Side-chain swaps in a minibinder against a CesT family chaperone

The target is a CesT family type III secretion system chaperone from Mailhella.

Target sequence: MLEHEIEAFGRRIGLESLSFSPEGLVRLDIANIGSFYLEKAEDNGRGEILAYLSAPLPEHDTAAVRRLLALCDYRRGLPMPLAAGFFSGRGMLLTRMEEEKVTAASLENALRFLADLMHGA

Starting binder: MLFSKKDMLRFINRLVALSDDDPIVVIGFFDEDKEDGSLTILVVHVENGKITGIEEYDEEGDAEFLLSRLR

Here is the predicted structure of the unmutated complex.
Amino acid sequence: MLEHEIEAFGRRIGLESLSFSPEGLVRLDIANIGSFYLEKAEDNGRGEILAYLSAPLPEHDTAAVRRLLALCDYRRGLPMPLAAGFFSGRGMLLTRMEEEKVTAASLENALRFLADLMHGA
Amino acid sequence: MLFSKKDMLRFINRLVALSDDDPIVVIGFFDEDKEDGSLTILVVHVENGKITGIEEYDEEGDAEFLLSRLR
Repeated sequence: MLEHEIEAFGRRIGLESLSFSPEGLVRLDIANIGSFYLEKAEDNGRGEILAYLSAPLPEHDTAAVRRLLALCDYRRGLPMPLAAGFFSGRGMLLTRMEEEKVTAASLENALRFLADLMHGA
Repeated sequence: MLFSKKDMLRFINRLVALSDDDPIVVIGFFDEDKEDGSLTILVVHVENGKITGIEEYDEEGDAEFLLSRLR
């Protein structure tokens, strides 16, 4: 059950009672990493979860923008799909997962994946 | 490993609806709607919580120009 996996994910990162809002969103502000989001989505009756991380962009850093865009190139052998966003002085990395395959572990892996890429690991 | 423009616009609409300001949103992704699966960059203009314009670019070399518009 998706709701149980979300709650279990929350406990793994030290949070109680993590759940989607009525709008289908989870937001976590994680120190030294950024703002992590989980969003319920639907594609032709098939549930998906969007996971995305946003963090401040350094001022005037076109190299950071180019790096994030280059990271999204699936031809480099990405383990998960990736898109990059830029808005309100922040960079963003977005991935997606099939809802039926989501587990607490896969959510934690998605967070680590996005955080490592955002911060140059 | 790819995204569609439809998926990205749906995501942007959701993101805009949750924001209290009217940001310019830039999103880059490798596009399943293109024959070669190449990069698409969407620049989305927002006014009063609504999308008012969408521009499409296919070169990351536009990043410096796009960044200057976000400031």

Every structure and binding outcome here is computed, and none has been measured.

1. L2A+F30Y alters two loop residues of the starting binder, our first incumbent. L2 touches the target's Y74 and R96, and F30 its C72, D73 and Y74. Next to the incumbent, this variant is predicted to bind worse. Y30 keeps the same neighbors, while A2 retains a backbone hydrogen bond to R96 but loses Y74. Either swap could be responsible.

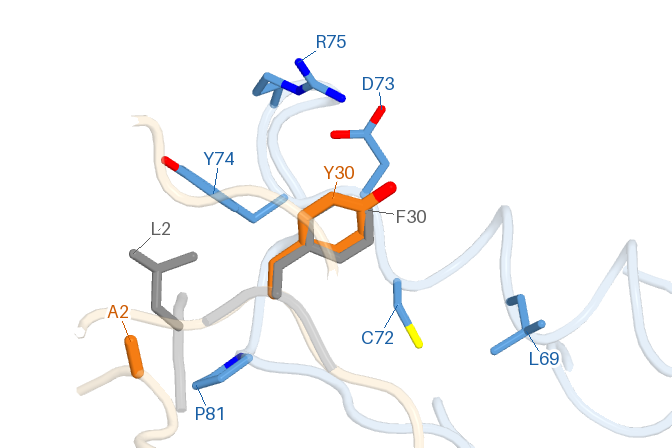
L2A+F30Y near the target's C72, D73 and Y74, with old side chains gray, new ones orange and target residues blue. Here and below, any dashes link polar atoms that lie close in one sampled model; a bond that most other predictions lack is treated as absent in the text.

2. L2F alone puts an aromatic ring where leucine meets the target's Y74. Predicted binding strength is lower than for the incumbent. F2 preserves both the Y74 contact and the backbone bond to R96, so the contacts do not explain the drop.

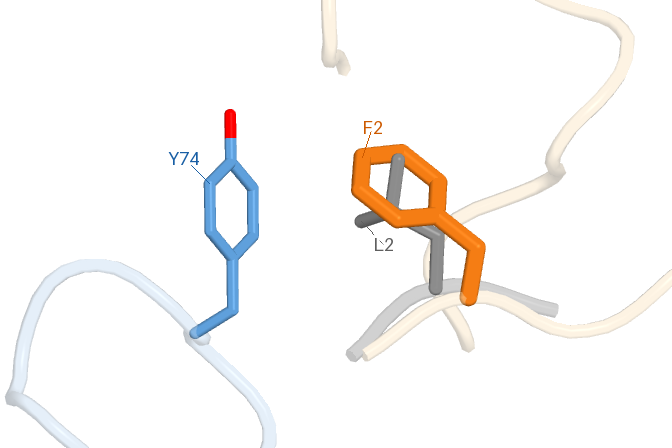
L2F beside the target's Y74.

3. D20G+V25I changes a loop aspartate with no stable partner and a first-strand valine touching the target's F87. The pair is expected to improve binding and becomes the incumbent. The binder resettles, with I25 against the target's V65 and F86, taking over V26's backbone bond to F86. The larger hydrophobic side chain may fit this surface better, though G20, still without contacts, could contribute.

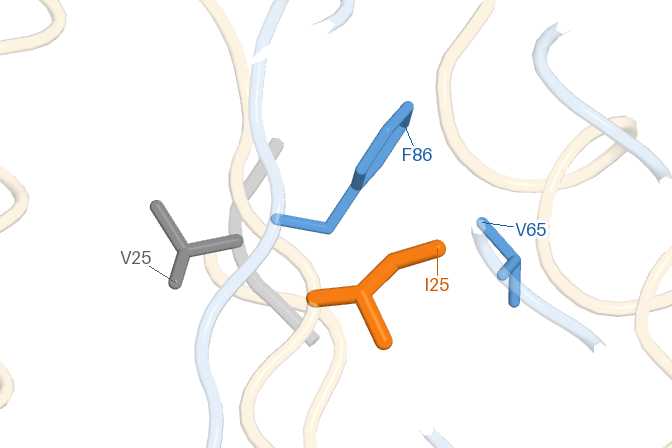
V25I by the target's V65 and F86, with the old binder overlaid on the new pose.

4. P23V+A63N replaces a loop proline grazing the target's F86 and F87, and a second-helix alanine nestled against its T62, V65 and R66. In the model, these swaps strongly disfavor binding. The binder moves and V23 reaches the target's F87 and S88, but N63 only brushes R66. Asparagine may be too large and polar here, or the loop may need proline's rigidity.

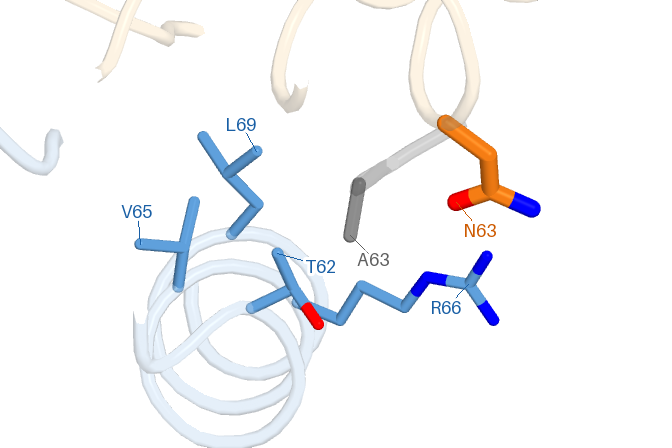
A63N near the target's T62, V65, R66 and L69.

5. F11L shrinks a first-helix residue surrounded by the target's Y52, A83, A84, M92 and L94. Compared with the incumbent, the variant is predicted to bind far worse. L11 reaches only L94, and the binder shifts. This isolated swap suggests that being hydrophobic is insufficient: the pocket seems to need the broad ring.

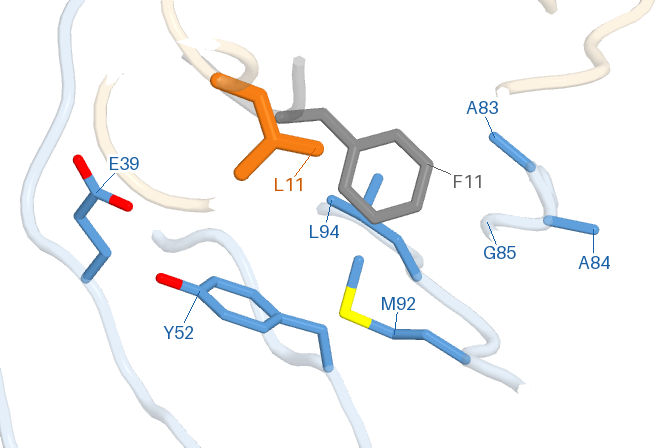
F11L among the target's Y52, A83, A84, M92 and L94.

6. R14K+I25S changes two interface residues. R14, in the first helix, lies against the target's L25, Y52 and M92 and forms a salt bridge with its E39, while I25 covers its V65 and F86. Computed binding strength falls far below the incumbent's. In a rearranged complex, K14 contacts the target's E23 and E39, and S25 keeps only the backbone bond. Both positions give up hydrophobic contact, a likely cause.

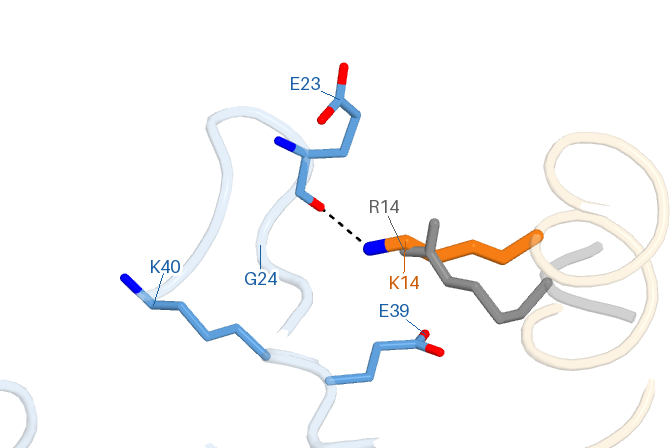
R14K near the target's E23 and E39, with the old binder overlaid on the new pose.

7. F29A trims a loop ring resting against the target's R75. The swap is expected to strengthen binding, and the variant takes over as incumbent. A29 has no lasting contact, but the binder's F30 now reaches the target's A83. Removing bulk may let the loop settle more comfortably.

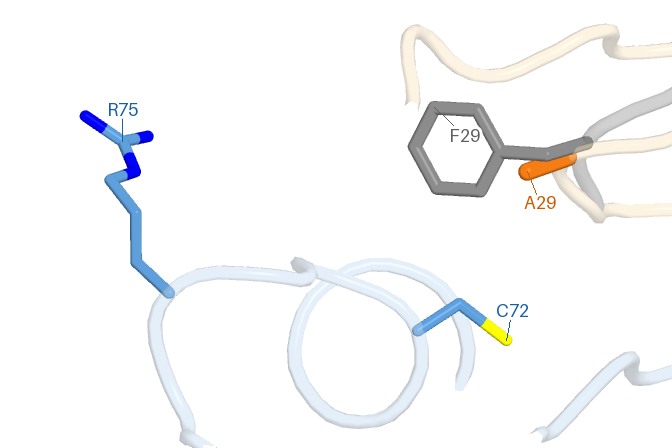
F29A near the target's C72 and R75.

8. F3W+S19A enlarges a loop residue lying among the target's P81, L82, A83, L94, T95 and R96, and trims a first-helix serine touching its F87. Together they have a roughly neutral influence on predicted binding, so the incumbent stays. Both keep their neighbors, and W3 adds a hydrogen bond to the target's L82 backbone. The site apparently accommodates either ring.

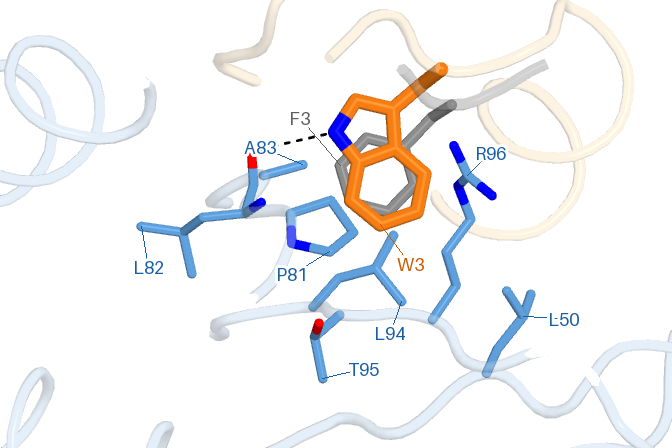
F3W among the target's P81, L82, A83, L94, T95 and R96.

9. I27G+E64F removes a first-strand side chain touching the target's L68, L69 and C72, and replaces a second-helix glutamate beside its T62. The modelled variant binds worse than the incumbent. F64 meets the target's R66, while G27 retains just a backbone bond to its A84. Lost hydrophobic packing and glycine's flexibility are plausible causes, though E64F is not tested separately.

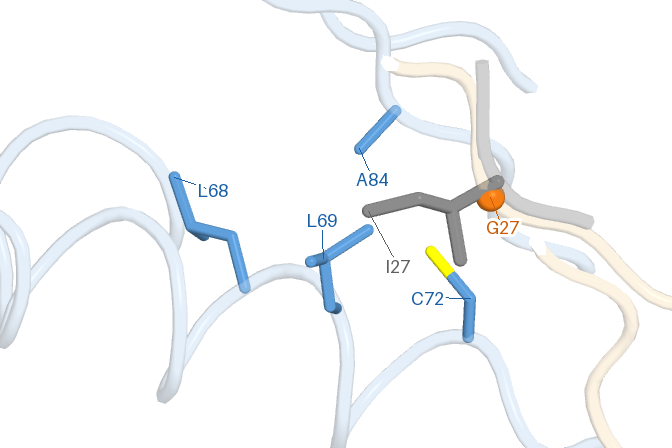
I27G near the target's L68, L69, C72 and A84.

10. S4N+L66F changes a loop serine skimming the target's D43 and a second-helix leucine against its L69. Predicted binding strength seems level with the incumbent's. N4 donates a hydrogen bond to D43, and F66 still meets L69. The new bond may be worth little where water competes for it.

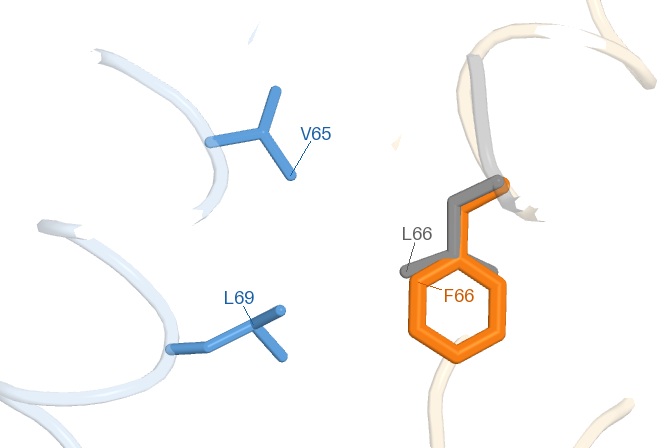
L66F beside the target's V65 and L69.

11. K6Y replaces a first-helix lysine in faint contact with the target's E42 and D43. It is expected to leave binding about as it is. Y6 finds no consistent partner, suggesting that this position contributes little.

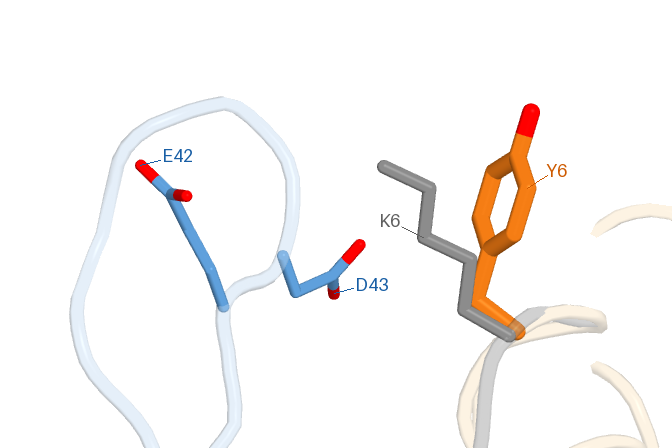
K6Y near the target's E42 and D43.

12. S19A, now alone, removes the hydroxyl beside the target's F87. Its computed influence on binding is about neutral. A19 maintains the contact, so the hydroxyl appears dispensable.

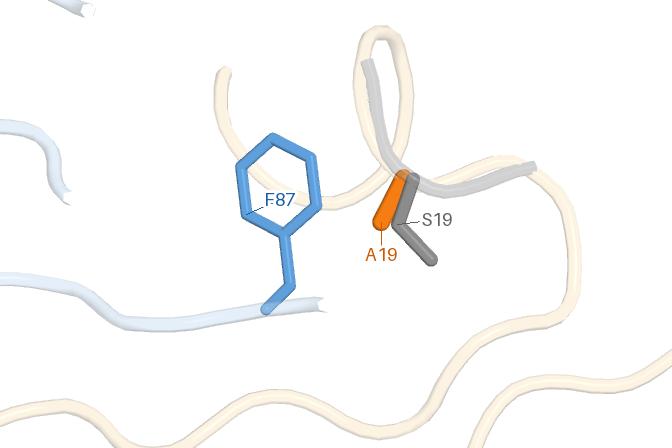
S19A beside the target's F87.

13. F11I+L15W shrinks the ring in the target's Y52 pocket and enlarges a leucine one helical turn away, which touches the target's G85, F87 and M92. Set against the incumbent, the variant is predicted to bind worse. The binder repositions, leaving I11 with only L94, while W15 extends to Y52 and L94. Tryptophan may partly fill the vacated space without making up for F11.

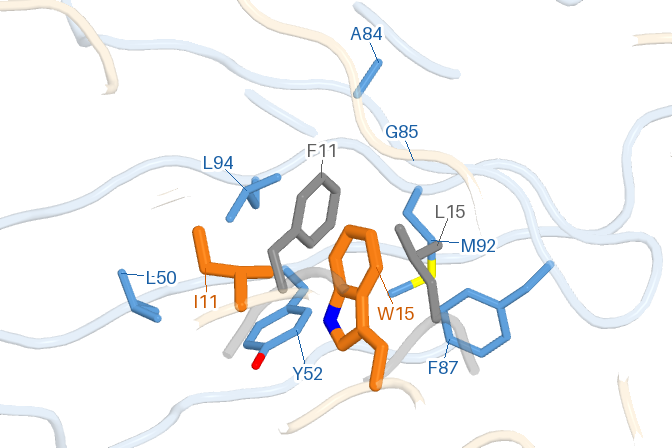
F11I+L15W among the target's Y52, G85, F87, M92 and L94.

14. L18E+I27E puts charges at two hydrophobic positions: first-helix L18, against the target's Y37, F87 and M92, and I27, against its L68, L69 and C72. Modelled binding strength is lower than the incumbent's. E18 gains hydrogen bonds to the target's Y37 and S54 and a salt bridge with its R90, while E27 loses L68. Stripping water from the carboxylates probably costs more than these bonds repay.

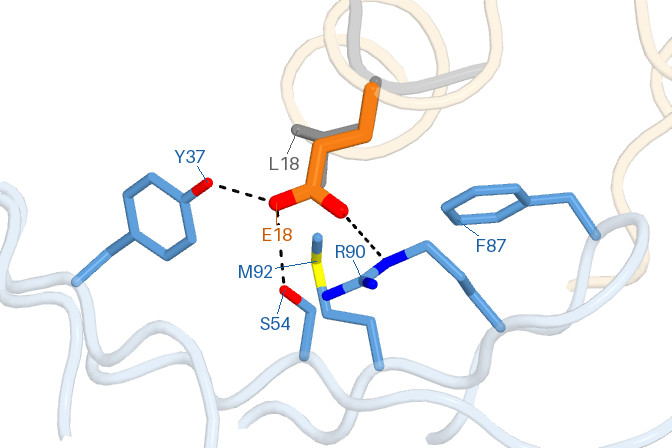
L18E among the target's Y37, S54, F87, R90 and M92.

15. F3A+F11I removes two rings that flank the target's A83 and L94. The pair is expected to weaken binding greatly. A3 touches only A83, and I11 loses the target's Y52 and A83. The likely problem is poorer coverage of this hydrophobic face, though the swaps' shares cannot be separated.

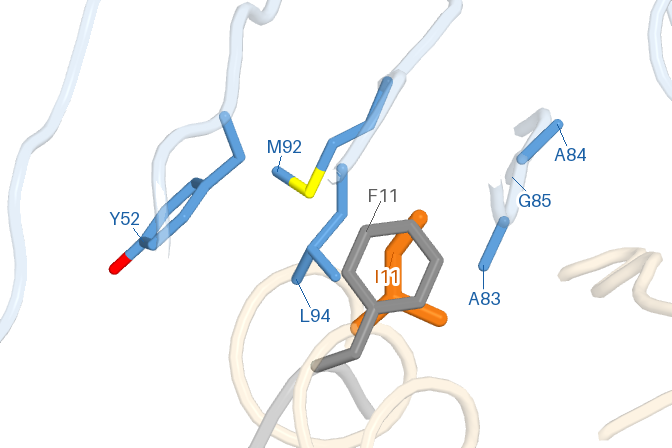
F11I among the target's Y52, A83, A84, M92 and L94.

16. D7Q+R14M neutralizes two first-helix residues. D7 sits near the target's similarly negative E48, and R14 pairs with its E39 while touching L25, Y52 and M92. In the prediction, these swaps favor binding, giving a new incumbent. Q7 rests against the target's L50, and M14 against its Y37, Y52 and M92. Relieved repulsion, better nonpolar packing or both may outweigh the lost salt bridge.

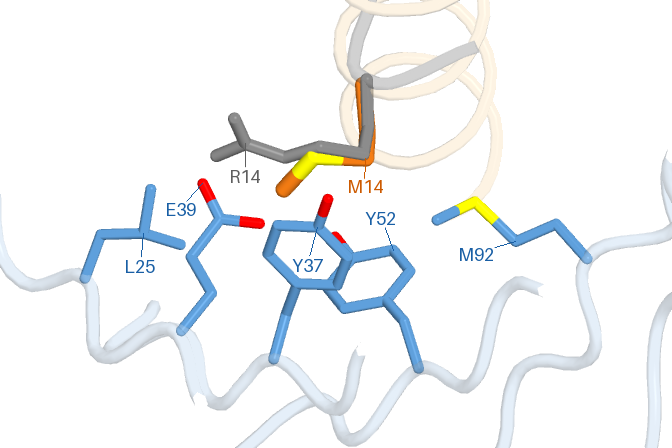
R14M among the target's L25, Y37, E39, Y52 and M92.

17. L2K+D22E changes two loop residues that make hydrogen bonds, L2 through its backbone to the target's R96 and D22 to its S88. The variant and the incumbent are predicted to bind about equally well. Both bonds survive, presumably because one needs no side chain and the other accepts either acid.

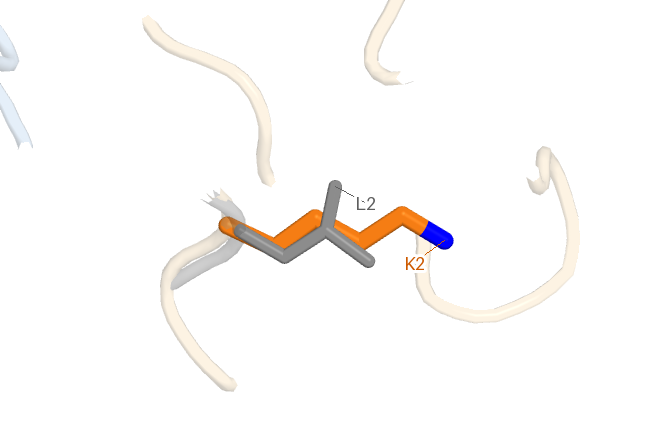
L2K, with no target residue close enough to be drawn.

18. M14R+L18E introduces charges where M14 touches the target's Y37, Y52 and M92, and L18 its Y37, F87 and M92. Expected binding strength is far lower than for the incumbent. R14 returns without its salt bridge to the target's E39, and E18 again bonds to Y37, S54 and R90. Two partly buried charges probably suit this aromatic patch poorly.

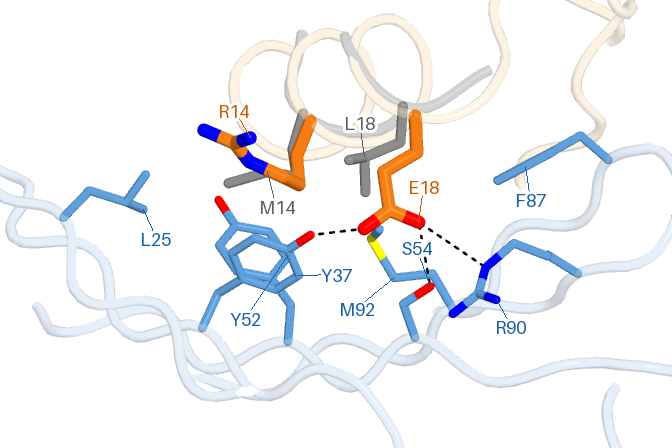
M14R+L18E among the target's Y37, Y52, S54, F87, R90 and M92.

The best design is variant 16, which carries D7Q+R14M+D20G+V25I+F29A. It has a confidently modelled interface and is predicted to bind far better than the starting binder.

Final binder: MLFSKKQMLRFINMLVALSGDDPIIVIGAFDEDKEDGSLTILVVHVENGKITGIEEYDEEGDAEFLLSRLR

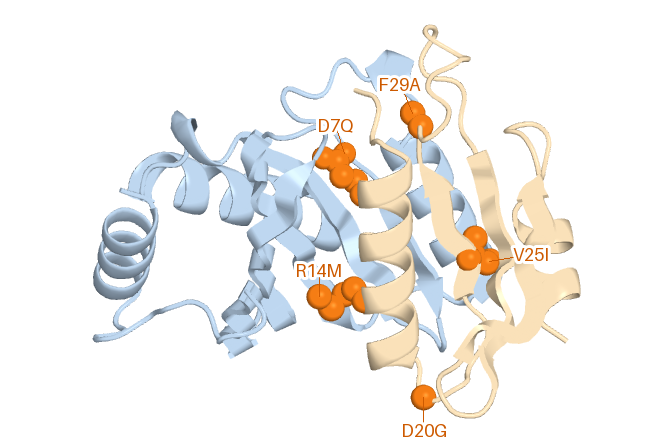
The whole final complex, with the target pale blue, the binder pale orange and side chains that differ from the start as orange spheres.

The predictions favor a binder that covers this target's sheet with hydrophobic side chains. The clearest preference is for phenylalanine at binder position 11, against the target's Y52, M92 and L94. An aromatic ring at position 3 and the nonpolar M14, L15 and L18 extend that cover. The binder's I25 and I27 pair their backbones with the target's F86 and A84, while their side chains meet its helix from V65 to C72, alongside the binder's small A63.

At the edges, the predictions favor a small residue at binder position 29 and, on evidence from a paired swap, a neutral one at 7. Positions 6 and 19 tolerate the swaps tried. The changes to avoid, mostly judged in pairs, are shrinking 3, 11, 25 or 27, placing an acid at 18 or 27, and trading hydrophobic contact for extra polar bonds.